# Nanobody variants against a Sphingomonas short chain dehydrogenase-like protein

The target was the short chain dehydrogenase-like proteobacteria domain-containing protein from Sphingomonas.

Target sequence: MRLTLEPGDDIAALVRAGAGESLVVVIPSMLDSLAMAQARASIGPLAIERSPATRVNAIVLVEGAASAHVDAAVNFLEQAQSTTGQVIEILPR

Starting nanobody, numbered sequentially rather than by an antibody scheme: QVQLQESGGGLVQAGGSLRLSCAVSGITISDFAMFWYRQAPGKQRELVAIISSDDFEMYADSAKGRFTISRDNTKNTVYLQMDNLKPEDTAVYYCNAIIEGVEYWGQGTQVTVSS

Co-folded model of the target and the binder:
Amino acid sequence: MRLTLEPGDDIAALVRAGAGESLVVVIPSMLDSLAMAQARASIGPLAIERSPATRVNAIVLVEGAASAHVDAAVNFLEQAQSTTGQVIEILPR
Amino acid sequence: QVQLQESGGGLVQAGGSLRLSCAVSGITISDFAMFWYRQAPGKQRELVAIISSDDFEMYADSAKGRFTISRDNTKNTVYLQMDNLKPEDTAVYYCNAIIEGVEYWGQGTQVTVSS
């Protein structure tokens, strides 16, 4: 399940309300630096809380990220059954 | 039957570089996403990088700007170029593929970075 974080959202509430075996939080590029640091830091503890029934991972968007690349990244994290608590960025090399 | 075999690990001084290889048999890697993970002693296994079947690259924060995933489809081999290595990069590195919902892992290669 893809969960899109909006500025001002409570990331813990968003993840706790998520349903299914895999949650992928999409963290937008427009968050201020403190909100971004808090969102990134929250993923590990939330993945522990939802373990083992539900995996929790996040994708950090960069400005100008293509929607096809975001979709592919979500799909890979949902398929990666051994992966939880991870944060990845969608970057050009 | 799918087999993945990592190589290229070793002991290196901080600031140095290593290139890891993952030789794959039993599938054509151009059809699949390929993954690198690592596991340090006493820590949870962590994702390092992903390369899609169309060569789109994704990186964990810890690898961003220092590591490069790539592949050579003619050799059916995936690479992880690791630059500016730090003691914190010391871990066993694994390559992985997911084929029809099944995860396949290599045996791992040890990377040790001395200060």
């Amino acid at each position: 399940m893809r969960l899109t974080l909006e500025p001002g959202d409570d990331i813990a509430a968003l993840v706790r309300a998520g349903a299914g075996e895999s949650l992928v939080v999409v963290i937008p590029s427009m968050l201020d630096s403190l909100a971004m640091a808090q969102a990134r830091a929250s993923i590990g503890p939330l993945a522990i809380e939802r373990s083992p029934a539900t995996r929790v991972n996040a994708i950090v968007l960069v400005e100008g990220a293509a929607s096809a690349h975001v979709d592919a990244a979500v799909n890979f994290l949902e398929q990666a059954q051994s992966t939880t608590g991870q944060v990845i960025e969608i970057l050009p090399r | 039957q799918v087999q993945l075999q990592e190589s290229g690990g070793g002991l290196v001084q901080a600031g140095g570089s290593l290139r890891l290889s993952c030789a794959v048999s039993g599938i054509t890697i151009s059809d699949f996403a390929m993954f690198w993970y690592r596991q340090a002693p006493g820590k949870q296994r962590e994702l390092v990088a992903i390369i899609s079947s169309d060569d789109f690259e994704m990186y964990a924060d810890s690898a961003k700007g220092r590591f490069t995933i790539s592949r050579d489809n003619t050799k059916n081999t995936v690479y992880l170029q690791m630059d500016n290595l730090k003691p914190e990069d010391t871990a066993v590195y694994y390559c992985n593929a997911i084929i029809e919902g099944v995860e396949y892992w290599g045996q791992g290669t040890q990377v040790t970075v001395s200060s």

All structures and binding outcomes described here were computed predictions, not measurements.

## The framework face and its neighbouring loops

In round 1, F35L + E57T in the binder was expected to lower affinity for the target sharply. Leucine at framework position 35 still lay against target F76, as the phenylalanine had. In CDR2, E57 had grazed target L91 and R93, while the shorter threonine reached only L91. Binder E103 also lost its packing against target Q81. These modest shifts did not explain so large a drop, and the starting design remained the parent sequence.

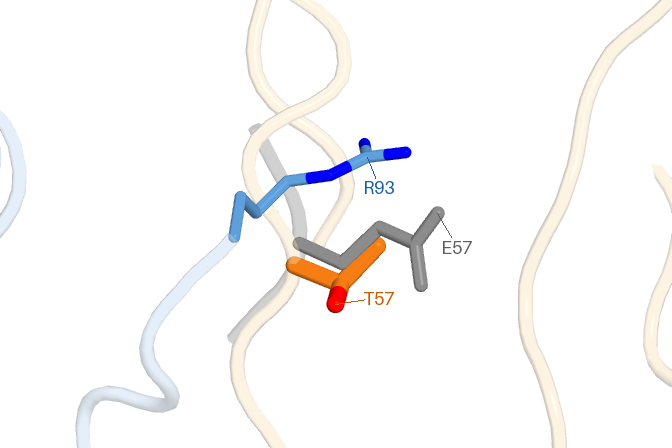
Binder change E57T near target R93, with the old side chain in gray, the new one in orange and the target in blue. Dashes in these pictures mark polar contacts in a single prediction; the text counts only contacts that most of the models share.

Round 2 predicted that, should the binder carry F35A + Y59V, its affinity would rise. Alanine was enough to keep position 35 touching target F76. Binder V59 preserved the backbone hydrogen bond to target E89 and added nonpolar contact with target L91. Binder Y37, E57 and M58 gained packing against target T83, L91 and I90 respectively, while binder S52 and M58 left target F76. This suggested that CDR2 had settled toward the end of the target strand, though neither change could be credited alone. Both entered the parent sequence.

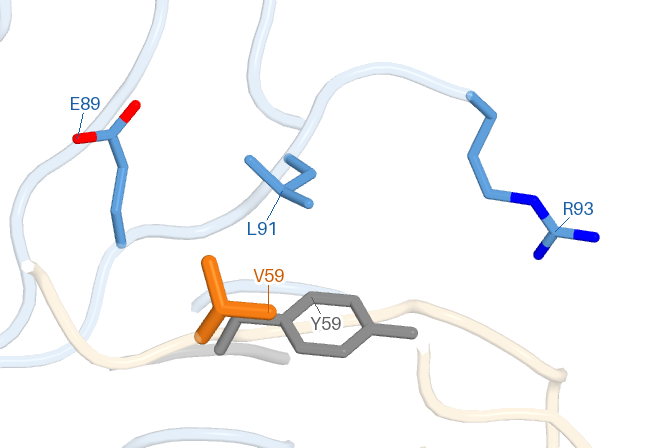
Binder change Y59V with target E89, L91 and R93.

Here is what A35S + G101D did in round 3: it lowered predicted affinity. Serine kept the contact with target F76, and aspartate in CDR3 only brushed target Q79, as glycine had. Binder L47 gained contact with target F76 as binder A33 lost it. A hydroxyl beside an aromatic ring may have been costly to bury, or CDR3 may have missed the flexibility of glycine. Neither change was kept.

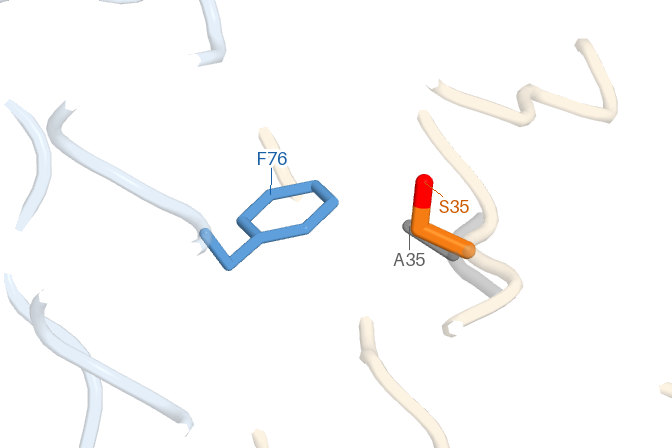
Binder change A35S beside target F76.

In round 4, the modelled effect of A35P + E103L on binding, judged against the parent sequence, was a large reduction. Binder E103 had touched target A80 and hydrogen-bonded to both the backbone and side chain of target S82. Leucine, with no polar side-chain atoms, simply rested on target Q81. Proline still met target F76, but it lacks the backbone NH that a framework strand normally uses for pairing. Either change could have done the damage, and both were dropped.

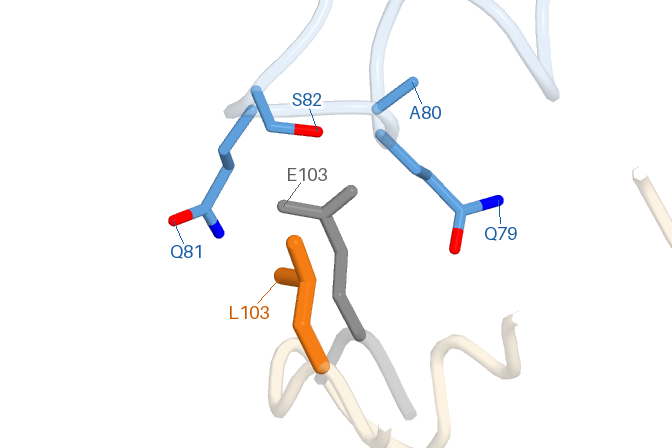
Binder change E103L with target Q79, A80, Q81 and S82.

## CDR2 between the target's helix and C-terminal segment

D54E in the binder, tried alone in round 5, was expected to raise affinity. Position 54 kept its backbone hydrogen bond to target R93, and binder E57 gained a backbone hydrogen bond to target H69. Glutamate carries the same charge on a longer side chain, so the benefit may have come indirectly, through an adjustment of the loop. D54E joined the parent sequence.

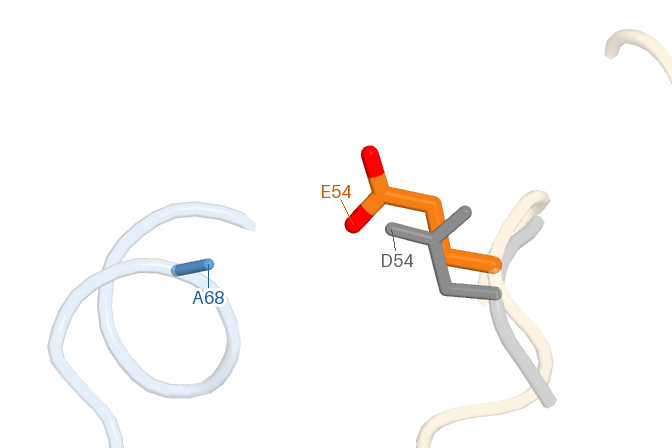
Binder change D54E shown with target A68.

With the binder carrying F56H + E103I in round 6, affinity was predicted to fall steeply. Binder F56 had lain against target A68, H69 and R93, and the smaller, more polar histidine no longer reached R93. Isoleucine at 103 touched target Q81 but gave up the hydrogen bonds to target Q81 and S82. As in round 4, a large loss accompanied a nonpolar replacement for E103, which suggested that this loop needed a polar partner, although neither round isolated that change. The pair was discarded.

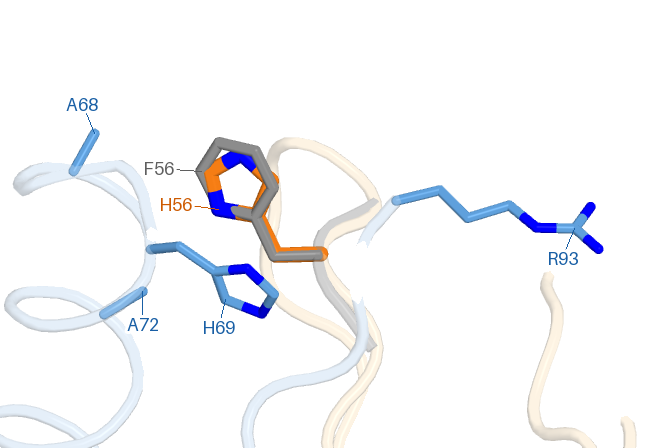
Binder change F56H with target A68, H69, A72 and R93.

What M58L did in round 7 was lower the computed affinity. Leucine met the same target residues as methionine: A73, I88 and I90. Nearby, however, binder F56 lost target R93 and binder E57 lost its bond to target H69, while binder K64 came close to the likewise positive target R40. A branched side chain may have fitted this hydrophobic patch less easily than flexible methionine and displaced its neighbours. M58 stayed.

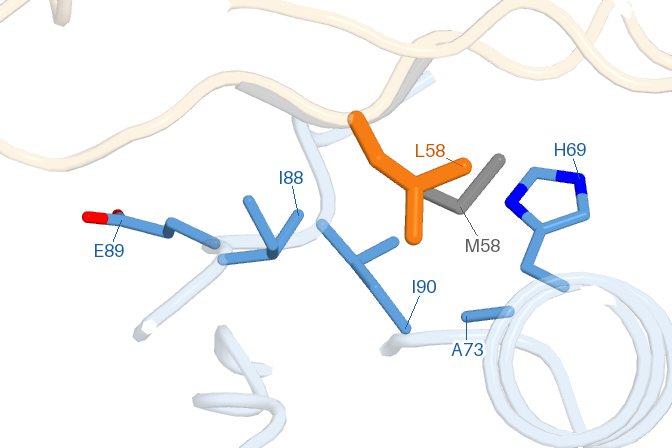
Binder change M58L with target H69, A73, I88, E89 and I90.

## CDR3 around target Q79

The predicted effect of I98R + G101D in round 8 was a large reduction in binding relative to the parent sequence. Binder I98 had covered target F76, Q79 and A80. Arginine hydrogen-bonded to the backbone of target Q79 but left F76 and A80, and binder D101 made no lasting contact. Binder E103 also lost target A80 and its bond to the S82 backbone. The new hydrogen bond apparently could not repay these losses, and the parent sequence stood.

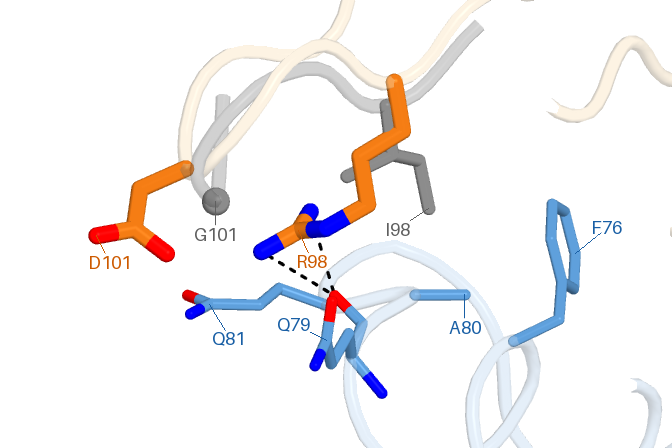
Binder changes I98R + G101D with target F76, Q79, A80 and Q81.

In round 9, G101W in the binder was expected to leave affinity about the same. Glycine had only skimmed target Q79, whereas tryptophan lay against target E78 and Q79 and made a backbone hydrogen bond to Q79. Meanwhile, the bond from binder E57 to target H69 disappeared. The gains and losses may have cancelled, or covering these polar residues may have been worth little. The change was not carried forward.

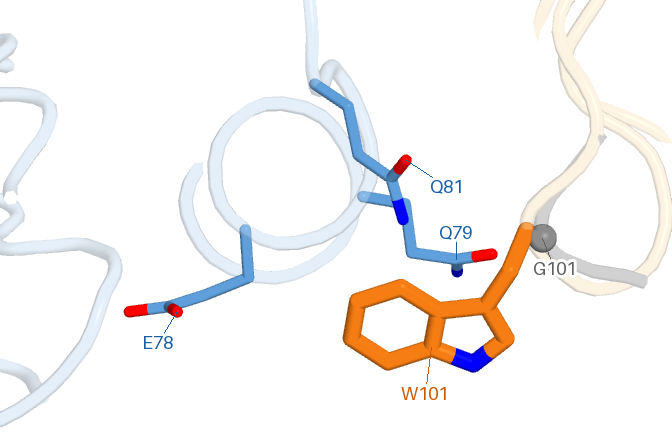
Binder change G101W with target E78, Q79 and Q81.

## CDR2 along target H69 and L91

Round 10 predicted that, should the binder carry M58V, its affinity would fall far below that of the parent sequence. Valine still touched target A73, I88 and I90, but binder F56 again lost target R93 and binder E57 lost its bond to target H69. Both branched replacements had thus kept the local partners while disturbing the neighbours, and the shorter one fared worse. Methionine, which was retained, probably supplied both reach and flexibility.

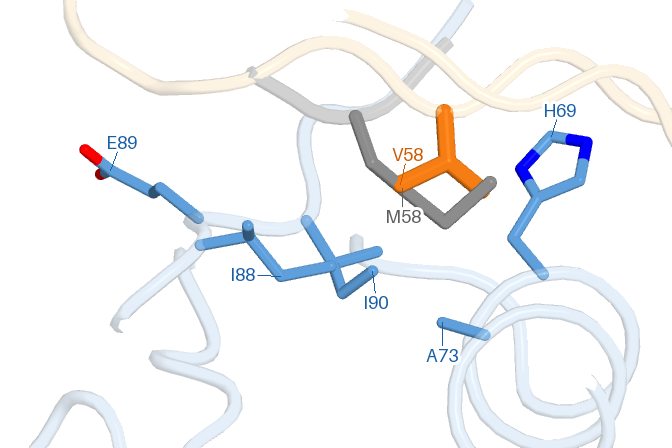
Binder change M58V with target H69, A73, I88, E89 and I90.

Here is what F56M + V59I did in round 11: it weakened modelled binding. Methionine at 56 held on to target H69 but not A68 or R93, and binder E57 lost its bond to H69. Isoleucine at 59 reproduced valine's backbone bond to target E89 and its contact with target L91. The contacts pointed to the missing ring at 56 as the likelier cause. The parent sequence was unchanged.

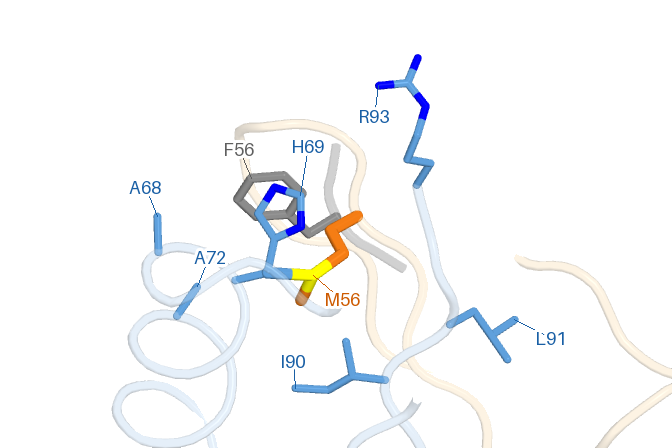
Binder change F56M with target A68, H69, A72, I90, L91 and R93.

In round 12, the computed effect of F56Y + V59I on binding, judged against the parent sequence, was an improvement. Tyrosine spanned target A68, H69 and R93 as phenylalanine had, and binder I59 kept valine's partners, so no new contact explained the gain. This design differed from that of round 11 only at position 56, showing that tyrosine was favored over methionine there. Whether it also outdid phenylalanine could not be separated from V59I. Both changes entered the parent sequence.

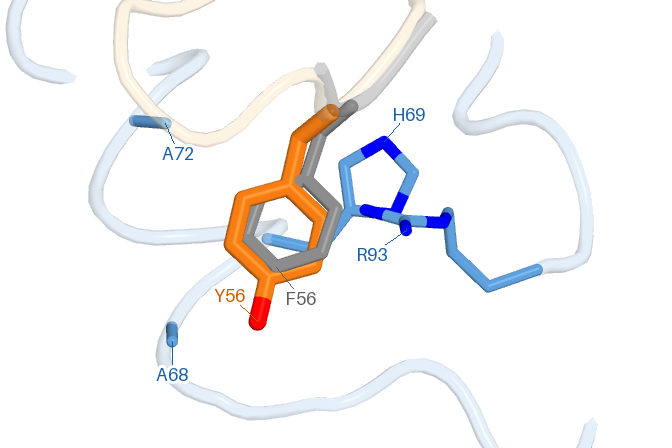
Binder change F56Y with target A68, H69, A72 and R93.

Y56L + M58L in the binder, tried in round 13, was expected to lower affinity greatly. Leucine at 56 lost target A68 and R93, keeping only H69. Leucine at 58 retained target A73, I88 and I90 but lost the contact that methionine now made with H69, and binder E57 lost its bond to that histidine too. M58L had already been unfavorable alone, and removing the broad ring plausibly added to the cost. Neither was adopted.

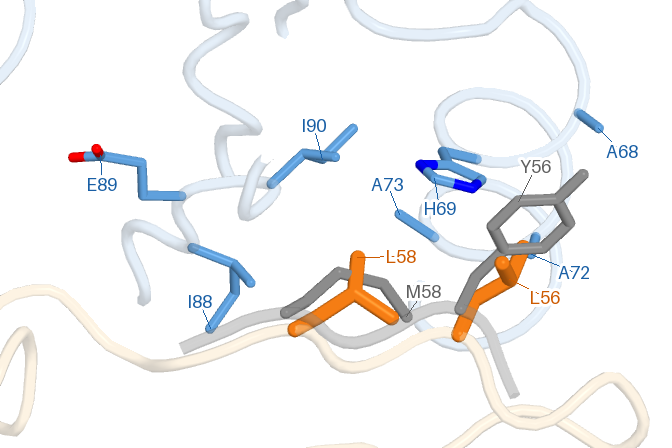
Binder changes Y56L + M58L with target A68, H69, A72, A73, I88, E89 and I90.

With the binder carrying E57W in round 14, affinity was predicted to fall. Tryptophan preserved the backbone bond to target H69 and still leaned on target L91, but the backbone-to-backbone hydrogen bond with L91 was gone. The bulky indole may have pushed the two main chains out of alignment, an example of how a side chain can affect a bond it takes no part in. E57 was kept.

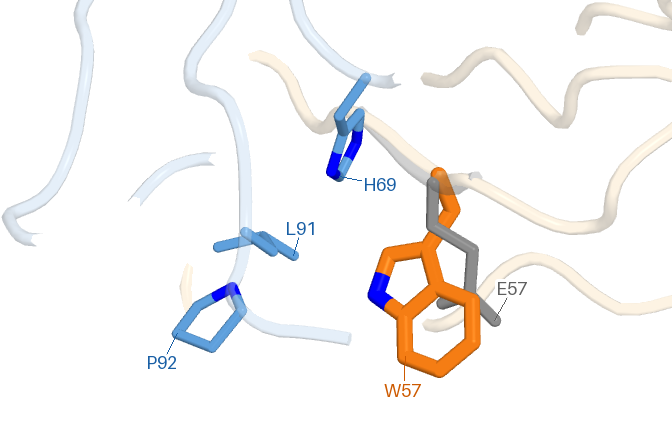
Binder change E57W with target H69, L91 and P92.

## CDR2 and CDR3 at either end of the target helix

What S52D + I98V did in round 15 was reduce predicted affinity. Serine had grazed target A72, and aspartate made only glancing contact with target H69 and A72. Valine kept isoleucine's partners, target F76, Q79 and A80. CDR3 gained contacts with target Q79 and Q81, but binder Y56 lost target A68, binder E57 lost its bond to target H69, and binder K64 approached the like charge of target R40. The binder may have shifted at the expense of CDR2. Both changes were set aside.

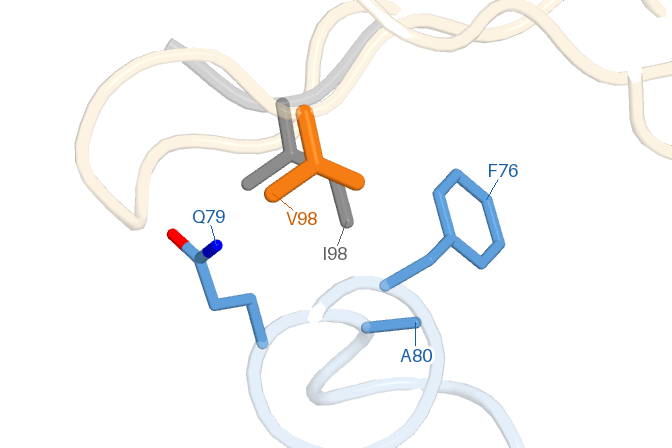
Binder change I98V with target F76, Q79 and A80.

In round 16, the predicted effect of Y56K + I98T on binding was a large reduction from the parent sequence. Lysine touched only target H69, losing A68 and R93, and its positive charge was probably a poor match for that arginine. The smaller, polar threonine kept target Q79 but lost F76 and A80. Packing thinned at both ends of the helix, and a new backbone bond from binder E100 to target Q79 evidently did not compensate. The parent sequence stood.

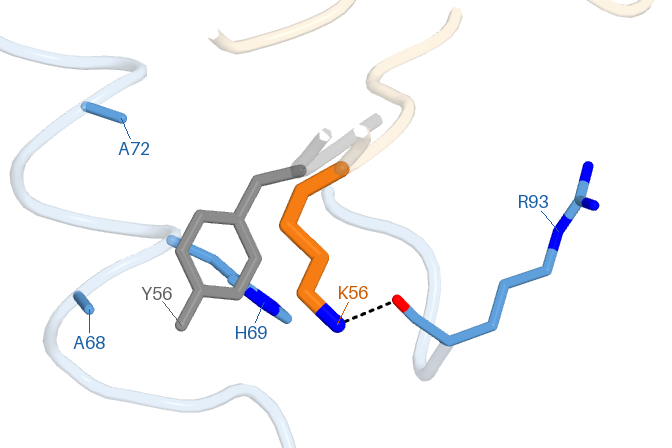
Binder change Y56K with target A68, H69, A72 and R93.

## The whole interface

The best design was that of round 12, carrying F35A + D54E + F56Y + Y59I relative to the start. It was predicted to bind far better than the starting nanobody, and its interface was modelled with confidence.

Final sequence: QVQLQESGGGLVQAGGSLRLSCAVSGITISDFAMAWYRQAPGKQRELVAIISSEDYEMIADSAKGRFTISRDNTKNTVYLQMDNLKPEDTAVYYCNAIIEGVEYWGQGTQVTVSS

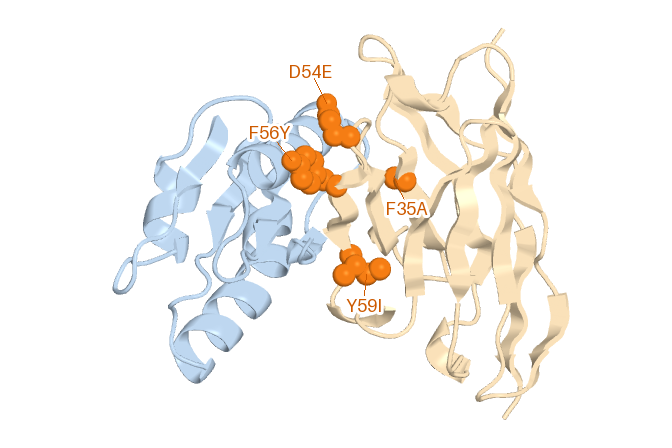
The final complex, with the target in pale blue, the binder in pale orange and the side chains that differ from the start as orange spheres.

The predictions favored a CDR2 that paired its backbone with the target's, through binder E57 to target L91 and binder I59 to target E89. Around this pairing they favored glutamate at 54, tyrosine or phenylalanine at 56 to span target A68, H69 and R93, flexible methionine at 58 against target A73, I88 and I90, and a branched aliphatic residue at 59.

Target F76 was best served by nonpolar neighbours: binder A33, A35, L47, I50 and I98. Polar contacts completed the interface, with binder E103 bonding to target Q81 and S82, binder Y37 to target T83, and binder D61 and K64 forming salt bridges with target R40 and E89 respectively.

The clearest things to avoid were leucine or valine at binder position 58 and tryptophan at 57, while tryptophan at 101 brought no predicted gain. On the weaker evidence of paired changes, the predictions also disfavored histidine or a nonaromatic residue at 56, serine or proline at 35, a polar or charged residue at 98, aspartate at 101 and a nonpolar residue at 103.